The binder covered a loop-rich surface of the Peptidase_C39 like family protein from Eubacteriales, where exposed tryptophans and tyrosines lay among several arginines. Every structure and outcome described here was computed rather than measured.

Target sequence: MVRPELERHAEDLFFSQRNGEPWEHLPYWDAMIDYRACGLVSMTHCIDVLTGKDLTPADVYHMRAAYGVDQSRVASKDGTGICGGDAQFQFNEMNRKLFGVESRPLERTVAALREALMQEDTVIWASSRNTDFYSMDGSVRTSRNGHVMCFWKYENGVFFAKDPGLTKEQGNNVPYDEERMEKWLGGWTYQQFIIGLAK

Starting design, an 80-residue minibinder: LEFIKRINYKEAKKYLKNLVEYMEKKGYEDPQLKELLEQAKELLSEVKAGTVKEREVVDSVKDMLLFLDAEGIKVENITN

The two are predicted to dock like this:
């Protein structure tokens, strides 16, 4: 989890991939940020949570383009995944070079995610599909498409997620108790990943 | 594989059917490939029943082909 002095900033920050945001119509792979860029927006959340910076999705969109010679999607058997037209490798290079953030794959289990978040200066960049996603108002949706979120805090049996597909009101710090997390992790896994990011 | 980016719904339906047929015949033992095959069969059933949105089918097939490519499976065996 983040250092205590960063917790207020981490709690308050949120960016949507849509909902009238300035970046929502930037071209991204086969569409635009609003449809395709849950991974990029969630990565922006992860970076800002870990560093205390106020980068926007537009900042990360432009910065990541310098890291990688091939913009093709790449998937991996070991669950490192691919995110919306950006390769995992591309974000790994950017994060290491610019922010001193290292990545490691995690097991797709509640225990592994809990253990990772209990480590200092660690957040989770993770995806699932064909499972339930929750909102702050208690509503539930099922998504067939892969969807990426930032899990940045674990407290008293609850994971807290930033869901970039929602508004700030509905998607910032959504509580995923261990039952919700177990359901979420039990979704379809192809092209999906669980990545610990550590400073 | 840039062609995956441009797959339309008609192609996605064809490739989904071919993917299921090809992988059933190959009989892969890898658990992740078995899981993908079961998920592809479920999706194909939903396509036949008309209970899934066209864009969801296209997106899923693109992701399945990218995963198979990353696993070293020649996607041409599915798209030809």
């Amino acid at each position: 989890m983040v250092r205590p002095e960063l917790e207020r900033h981490a709690e308050d920050l949120f960016f949507s991939q849509r909902n009238g945001e300035p970046w929502e119509h930037l071209p991204y792979w086969d569409a635009m940020i609003d449809y395709r860029a849950c991974g990029l927006v969630s990565m922006t959340h992860c970076i800002d949570v870990l560093t205390g910076k106020d980068l926007t999705p537009a900042d990360v969109y432009h910065m990541r383009a310098a890291y990688g010679v091939d913009q093709s999607r790449v998937a991996s058997k070991d669950g490192t995944g691919i995110c919306g037209g950006d390769a995992q490798f591309q974000f790994n290079e950017m994060n290491r070079k610019l922010f001193g953030v290292e990545s490691r794959p995690l097991e797709r289990t509640v225990a592994a995610l809990r253990e990772a978040l209990m480590q200092e200066d660690t957040v989770i960049w993770a995806s699932s599909r064909n499972t339930d996603f929750y909102s702050m108002d208690g509503s539930v949706r099922t998504s067939r498409n892969g969807h990426v979120m930032c899990f940045w805090k674990y407290e008293n049996g609850v994971f807290f997620a930033k869901d970039p597909g929602l508004t700030k009101e509905q998607g910032n710090n959504v509580p995923y108790d261990e039952e919700r997390m177990e359901k979420w992790l039990g979704g379809w896994t192809y092209q999906q990943f669980i990545i610990g990011l550590a400073k | 594989l840039e062609f995956i980016k441009r797959i339309n719904y008609k192609e996605a339906k064809k490739y989904l059917k071919n993917l299921v047929e090809y992988m059933e015949k190959k009989g892969y033992e890898d658990p992740q490939l078995k899981e993908l095959l079961e998920q592809a069969k479920e999706l194909l059933s939903e396509v036949k029943a008309g209970t899934v949105k066209e864009r969801e089918v296209v997106d899923s097939v693109k992701d399945m082909l990218l995963f198979l490519d990353a696993e070293g499976i020649k996607v041409e065996n599915i798209t030809n």

The binder's helix 4 supplied most of the starting interface. Its Asp59, Lys62 and Asp63 formed salt bridges with target Arg36, Asp30 and Arg129, respectively, while its Leu66 lay against target Trp29 and its Phe67 against Tyr190. Helix 3 ran past target Arg144 and the loop from Trp188 to Tyr190, and helix 1 placed Lys5 on target Trp29 and Asp30.

The first design, K5M/S60Y, pushed predicted binding far downward. Methionine removed the positive charge of binder Lys5 beside target Asp30, and tyrosine put a large ring on helix 4 where Ser60 had only grazed target Arg144. The variant could not be placed reliably on the target, so lost attraction and crowding were only possible explanations.

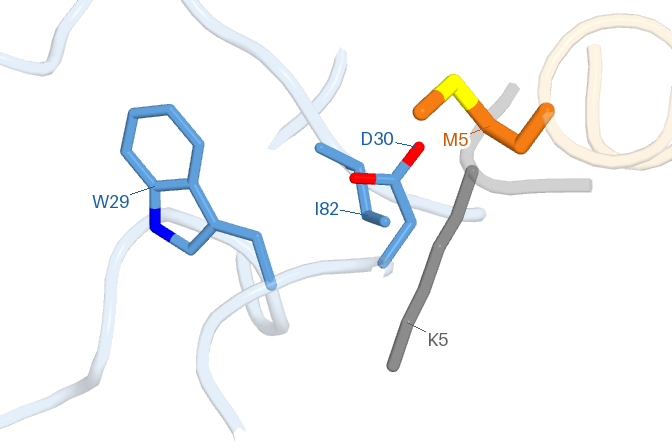
The K5M site is shown with target Trp29, Asp30 and Ile82, with the old side chain gray, the new one orange and target residues blue. Throughout, dashed lines are the polar contacts of just the one model drawn; the discussion ignores those that don't recur across predictions.

The K62L/L66Y variant's predicted affinity for the target decreased sharply. Binder Leu62 kept neither the lysine's salt bridge to target Asp30 nor its packing on Trp29, and binder Tyr66 lay against target Gly85 instead of Trp29. The binder shifted, and its Lys5 also lost both partners. Uncovering the tryptophan's broad ring probably contributed to the drop.

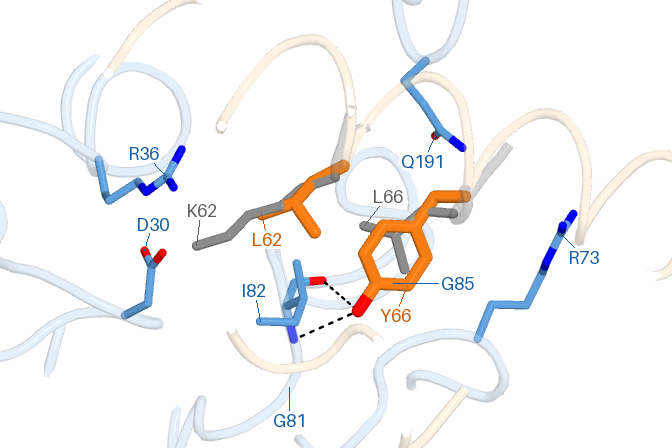
K62L/L66Y is shown with target Asp30, Arg36, Ile82 and Gly85.

With D63R/L66M, modelled affinity was greatly diminished versus the starting design, which remained the current lead. The first substitution reversed the charge facing target Arg129, and the second put a more flexible chain where leucine had met target Trp29. Repulsion between the arginines was plausible, but no dependable binding arrangement emerged to support that reading.

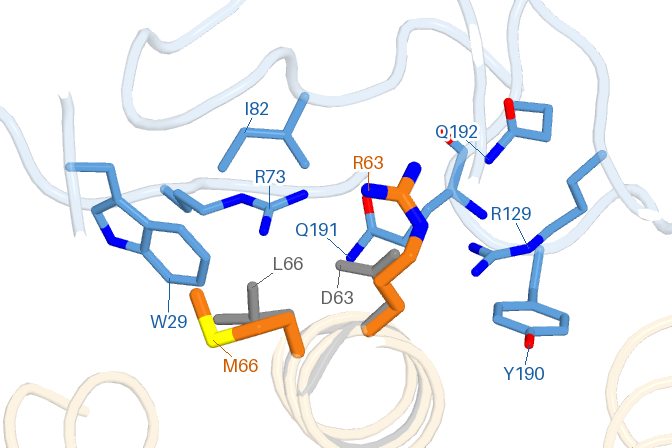
D63R/L66M is laid onto the earlier pose beside target Trp29, Arg129 and Gln191.

E35R/S60E moved predicted binding upward and became the current lead. On helix 3, binder Arg35 exchanged the glutamate's hydrogen bond to target Thr189 for packing on Trp188 and Tyr190, whose rings suit arginine's flat, charged tip. Binder Glu60 formed salt bridges with target Arg129 and Arg144, although binder Asp63 lost its own bridge to Arg129. Binder Gln32 also gained a hydrogen bond to the backbone of target Tyr190. Either substitution could have supplied the gain.

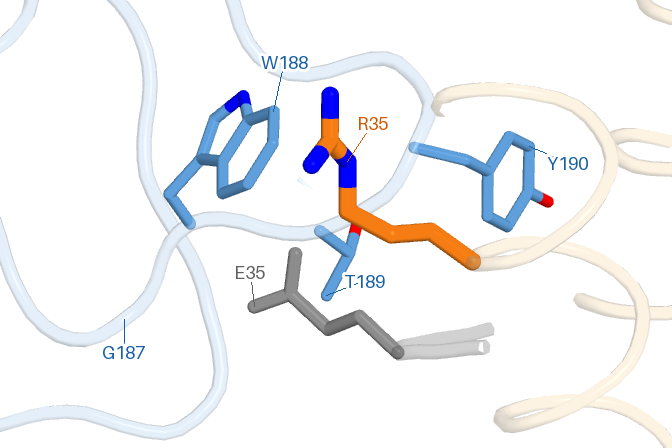
E35R is shown with target Trp188, Thr189 and Tyr190.

The V52F/R55K/L66Q variant's computed affinity decreased. Phe52, in a binder loop, packed against target Arg144 where valine had hardly reached. On helix 4, Lys55 stayed against target Tyr35 but lost the arginine's hydrogen bond, and Gln66 set a polar amide against target Trp29 and Ile82. The missing bond and poorer hydrophobic match may have outweighed the added packing.

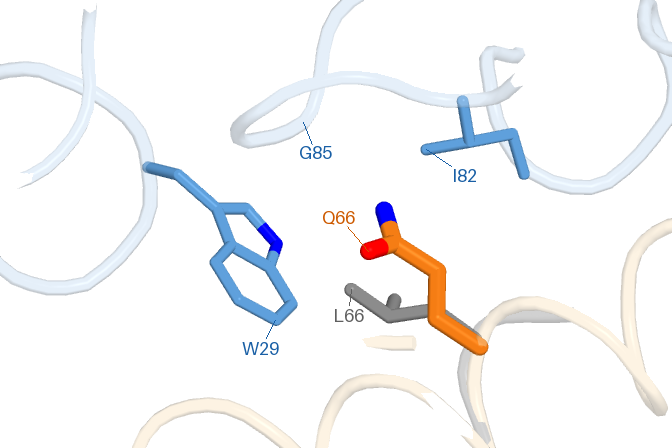
L66Q is shown with target Trp29, Ile82 and Gly85.

For V52M/E56Q/E60S, predicted affinity fell far below that of the current lead. All three binder positions had faced target Arg144, and the design removed two negative charges there, including the partner of target Arg129. No reliable complex was obtained, though the result suggested that this basic patch favored acidic neighbors.

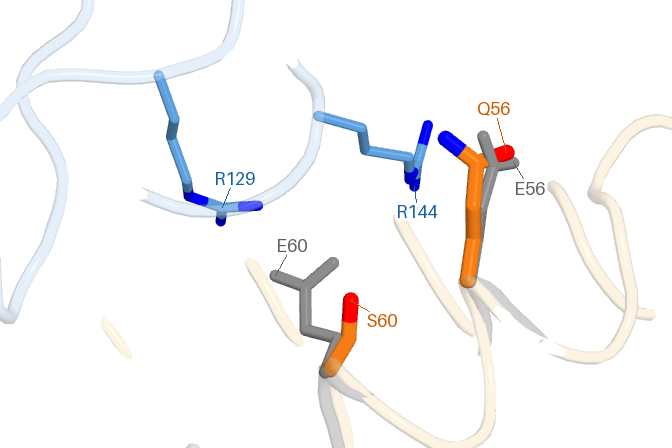
E56Q/E60S is laid onto the earlier pose beside target Arg129 and Arg144.

P31E/E56D pushed modelled binding upward, and both substitutions were carried forward. Binder Asp56 kept the glutamate's charge and its packing on target Arg144 with a shorter chain. Glu31 in helix 3, like the proline before it, made no lasting target contact, while nearby binder Arg35 gained packing on target Thr189. These small contact changes did not clearly explain the improvement.

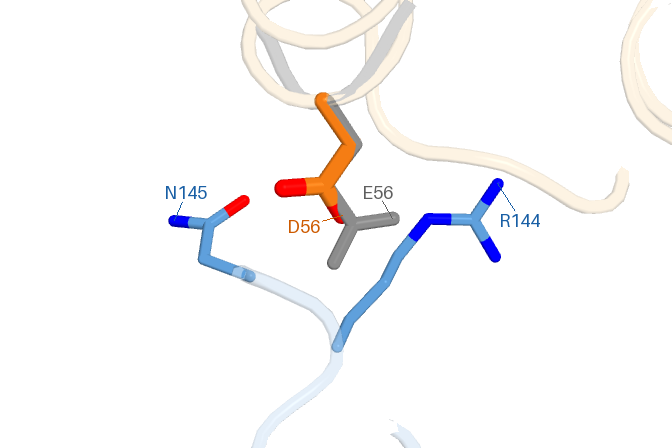
E56D is shown with target Arg144 and Asn145.

The K5M/D59T variant's predicted affinity decreased steeply. Binder Met5 still lay on target Trp29 and Asp30, but without a charge to complement the aspartate. Binder Thr59 kept a hydrogen bond to target Tyr35 but could not replace the salt bridge to Arg36. Binder Ile4 also left target Trp29, and binder Arg55 lost its hydrogen bond to Tyr35. Either lost charge could have mattered.

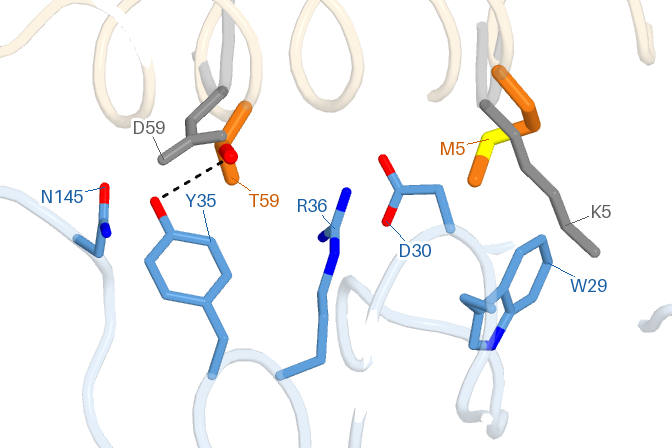
K5M/D59T is shown with target Trp29, Asp30, Tyr35 and Arg36.

K5R/D59E left expected affinity much diminished versus the current lead. Both charges were conserved, and binder Arg5 kept the lysine's partners. Yet binder Glu59, while still bonded to target Tyr35, made no salt bridge with Arg36, and binder Ile4 again left target Trp29. Side-chain length and shape therefore appeared to matter at one or both positions.

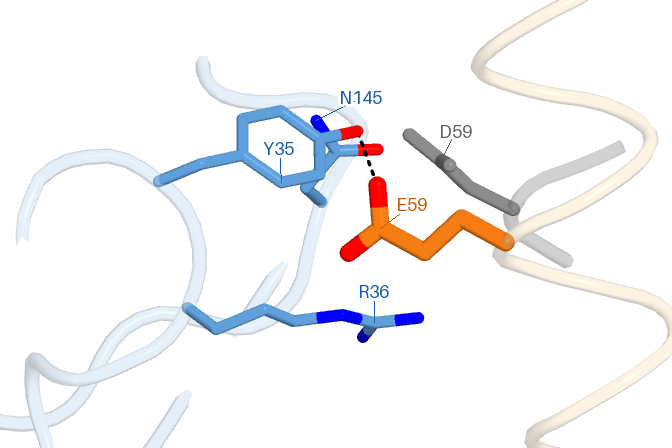
D59E is shown with target Tyr35, Arg36 and Asn145.

D59G/F67L drove predicted binding far downward. Binder Gly59 lost the aspartate's hold on target Tyr35 and only brushed Arg36, and glycine also tends to destabilize helices. Binder Leu67 still met target Tyr190 but, unlike phenylalanine, did not cover Gln191. As with threonine and glutamate at position 59, the missing salt bridge was a likely contributor.

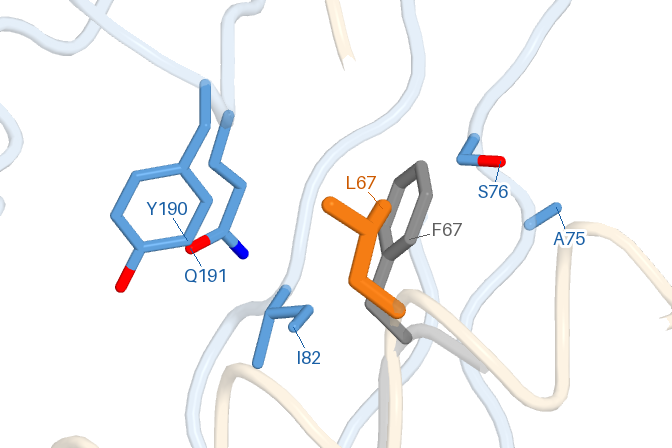
F67L is shown with target Ala75, Tyr190 and Gln191.

The F67Y/E71Q variant's predicted affinity was roughly maintained, and the current lead stayed in place. Binder Tyr67 packed on target Tyr190 and Gln191 as phenylalanine had, suggesting room for a hydroxyl on the ring. Farther along helix 4, Gln71 gave up only a marginal contact with target Ser76.

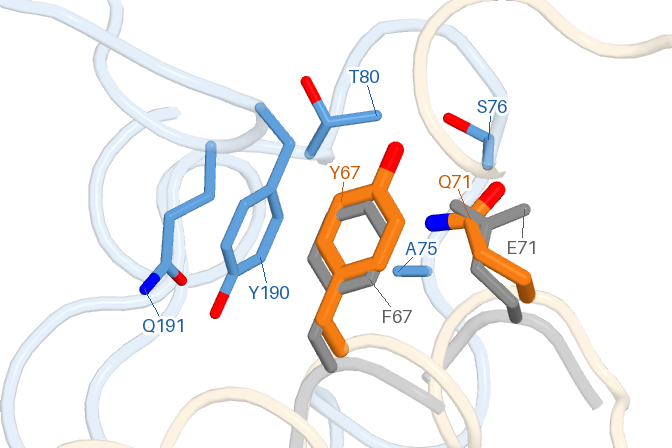
F67Y/E71Q is shown with target Ser76, Tyr190 and Gln191.

With L43A/D69F, computed affinity was greatly diminished versus the current lead. Binder position 43 in helix 3 only skimmed target Arg144 before and after. In helix 4, Asp69 had grazed target Ser72, whereas Phe69 found no steady partner. Binder Ile4 lost target Trp29, but the direct contacts did not account for so large a drop. Shortening the leucine may have loosened the binder's own packing.

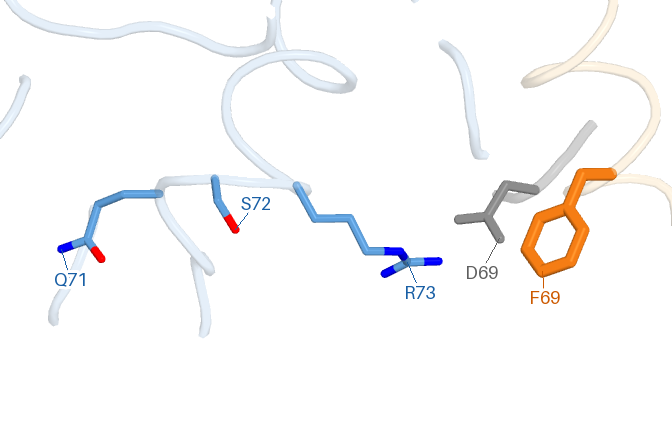
D69F is shown with target Gln71, Ser72 and Arg73.

I4P/K5Y/M64L sent modelled binding sharply downward. In the current lead, binder Ile4 and Lys5 both rested on target Trp29, and Met64 in helix 4 met target Tyr190 through packing and a backbone hydrogen bond. Proline could have disturbed helix 1, but the variant had no trustworthy placement, and the three effects could not be separated.

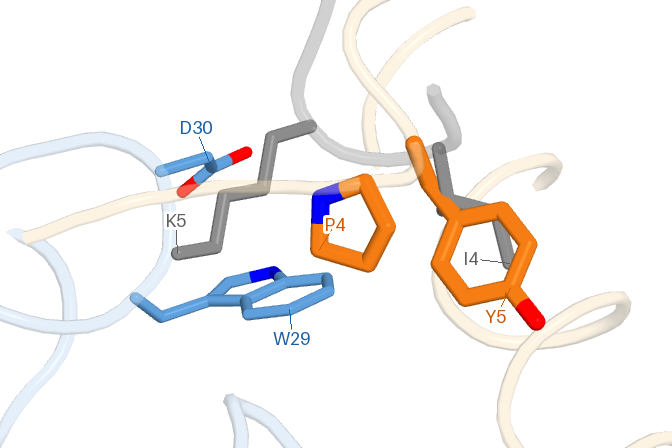
I4P/K5Y is laid onto the earlier pose beside target Trp29 and Asp30.

The Q32K/Q39A/E42K variant's predicted affinity increased, making it the current lead. All three positions lay on binder helix 3. Lys32 gave up the hydrogen bond to the backbone of target Tyr190, Ala39 kept its packing on Tyr190 but lost Thr189, and position 42 remained without a steady contact. Meanwhile, binder Arg35 gained a hydrogen bond to the backbone of target Trp188. The smaller residue at 39 may have let that arginine settle, though no substitution was tested alone.

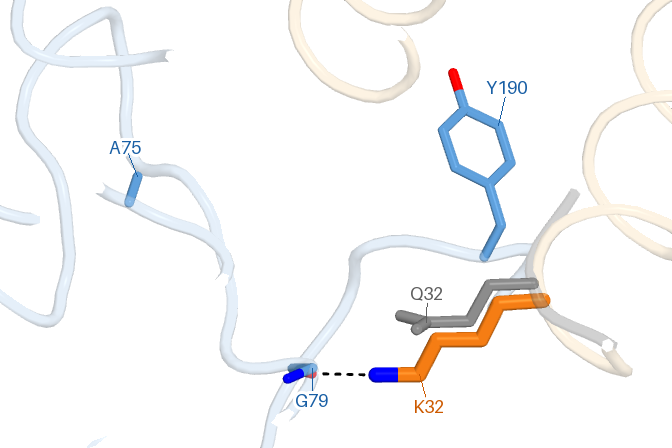
Q32K is shown with target Ala75, Gly79 and Tyr190.

K5E/L36R/E71L left predicted affinity far below that of the current lead. Binder Glu5 put a negative charge where lysine had met target Asp30, and binder Arg36 replaced a hydrophobic helix 3 contact with target Tyr190. Binder Leu71 removed a charge near target Ser76. Repulsion and disrupted packing were reasonable suspects, but no credible bound arrangement was available to check them.

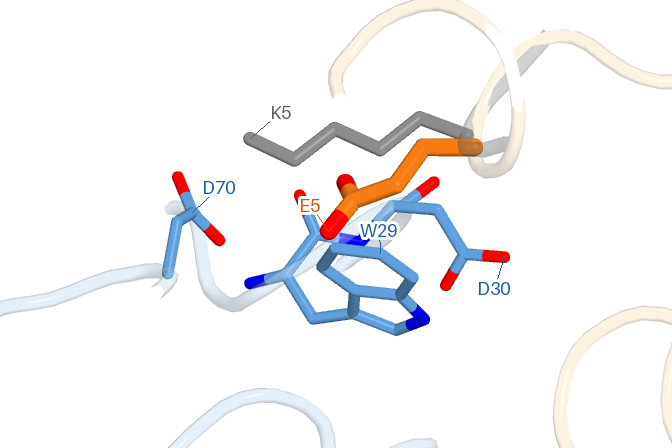
K5E is laid onto the earlier pose beside target Trp29, Asp30 and Asp70.

The best design overall combined E35R/S60E, P31E/E56D and Q32K/Q39A/E42K, and its predicted binding was far better than that of the starting design, with a confidently modelled interface.

Final sequence: LEFIKRINYKEAKKYLKNLVEYMEKKGYEDEKLKRLLEAAKKLLSEVKAGTVKERDVVDEVKDMLLFLDAEGIKVENITN

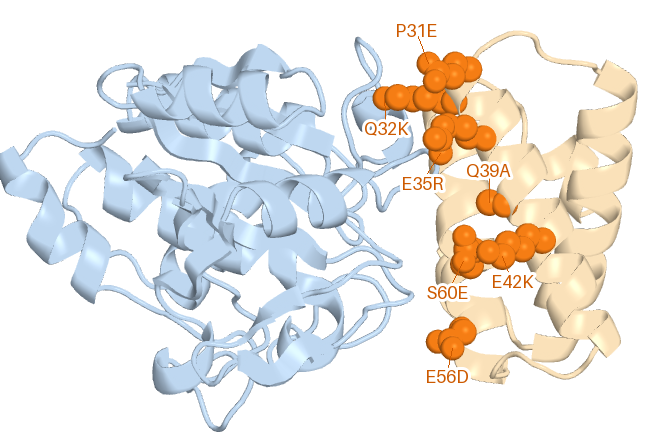
The whole final complex is shown with the target pale blue, the binder pale orange and side chains that differ from the start as orange spheres.

The predictions favored acidic binder residues facing the target's arginines. In the final complex, Asp59 paired with target Arg36, Glu60 with Arg129, Glu46 with Arg144 and Asp69 with Arg73, while Asp56 packed on Arg144. Binder Asp59 also hydrogen-bonded to target Tyr35 and Asn145, and none of its replacements kept the salt bridge.

The target's aromatic residues were best served mainly by hydrophobic packing. Binder Leu36, Ala39, Met64 and Phe67 gathered around target Tyr190, with tyrosine apparently tolerated at 67, and binder Arg35 bonded to the neighboring loop backbone. Binder Ile4, Lys5 and Leu66 covered target Trp29, with Lys5 and Lys62 offering positive charge to target Asp30.

The predictions disfavored designs that replaced binder Lys5, Asp59 or Leu66, uncovered target Trp29, or removed acidic residues facing target Arg129 and Arg144. Because substitutions always came in groups, these preferences were better supported for whole patches than for any single side chain.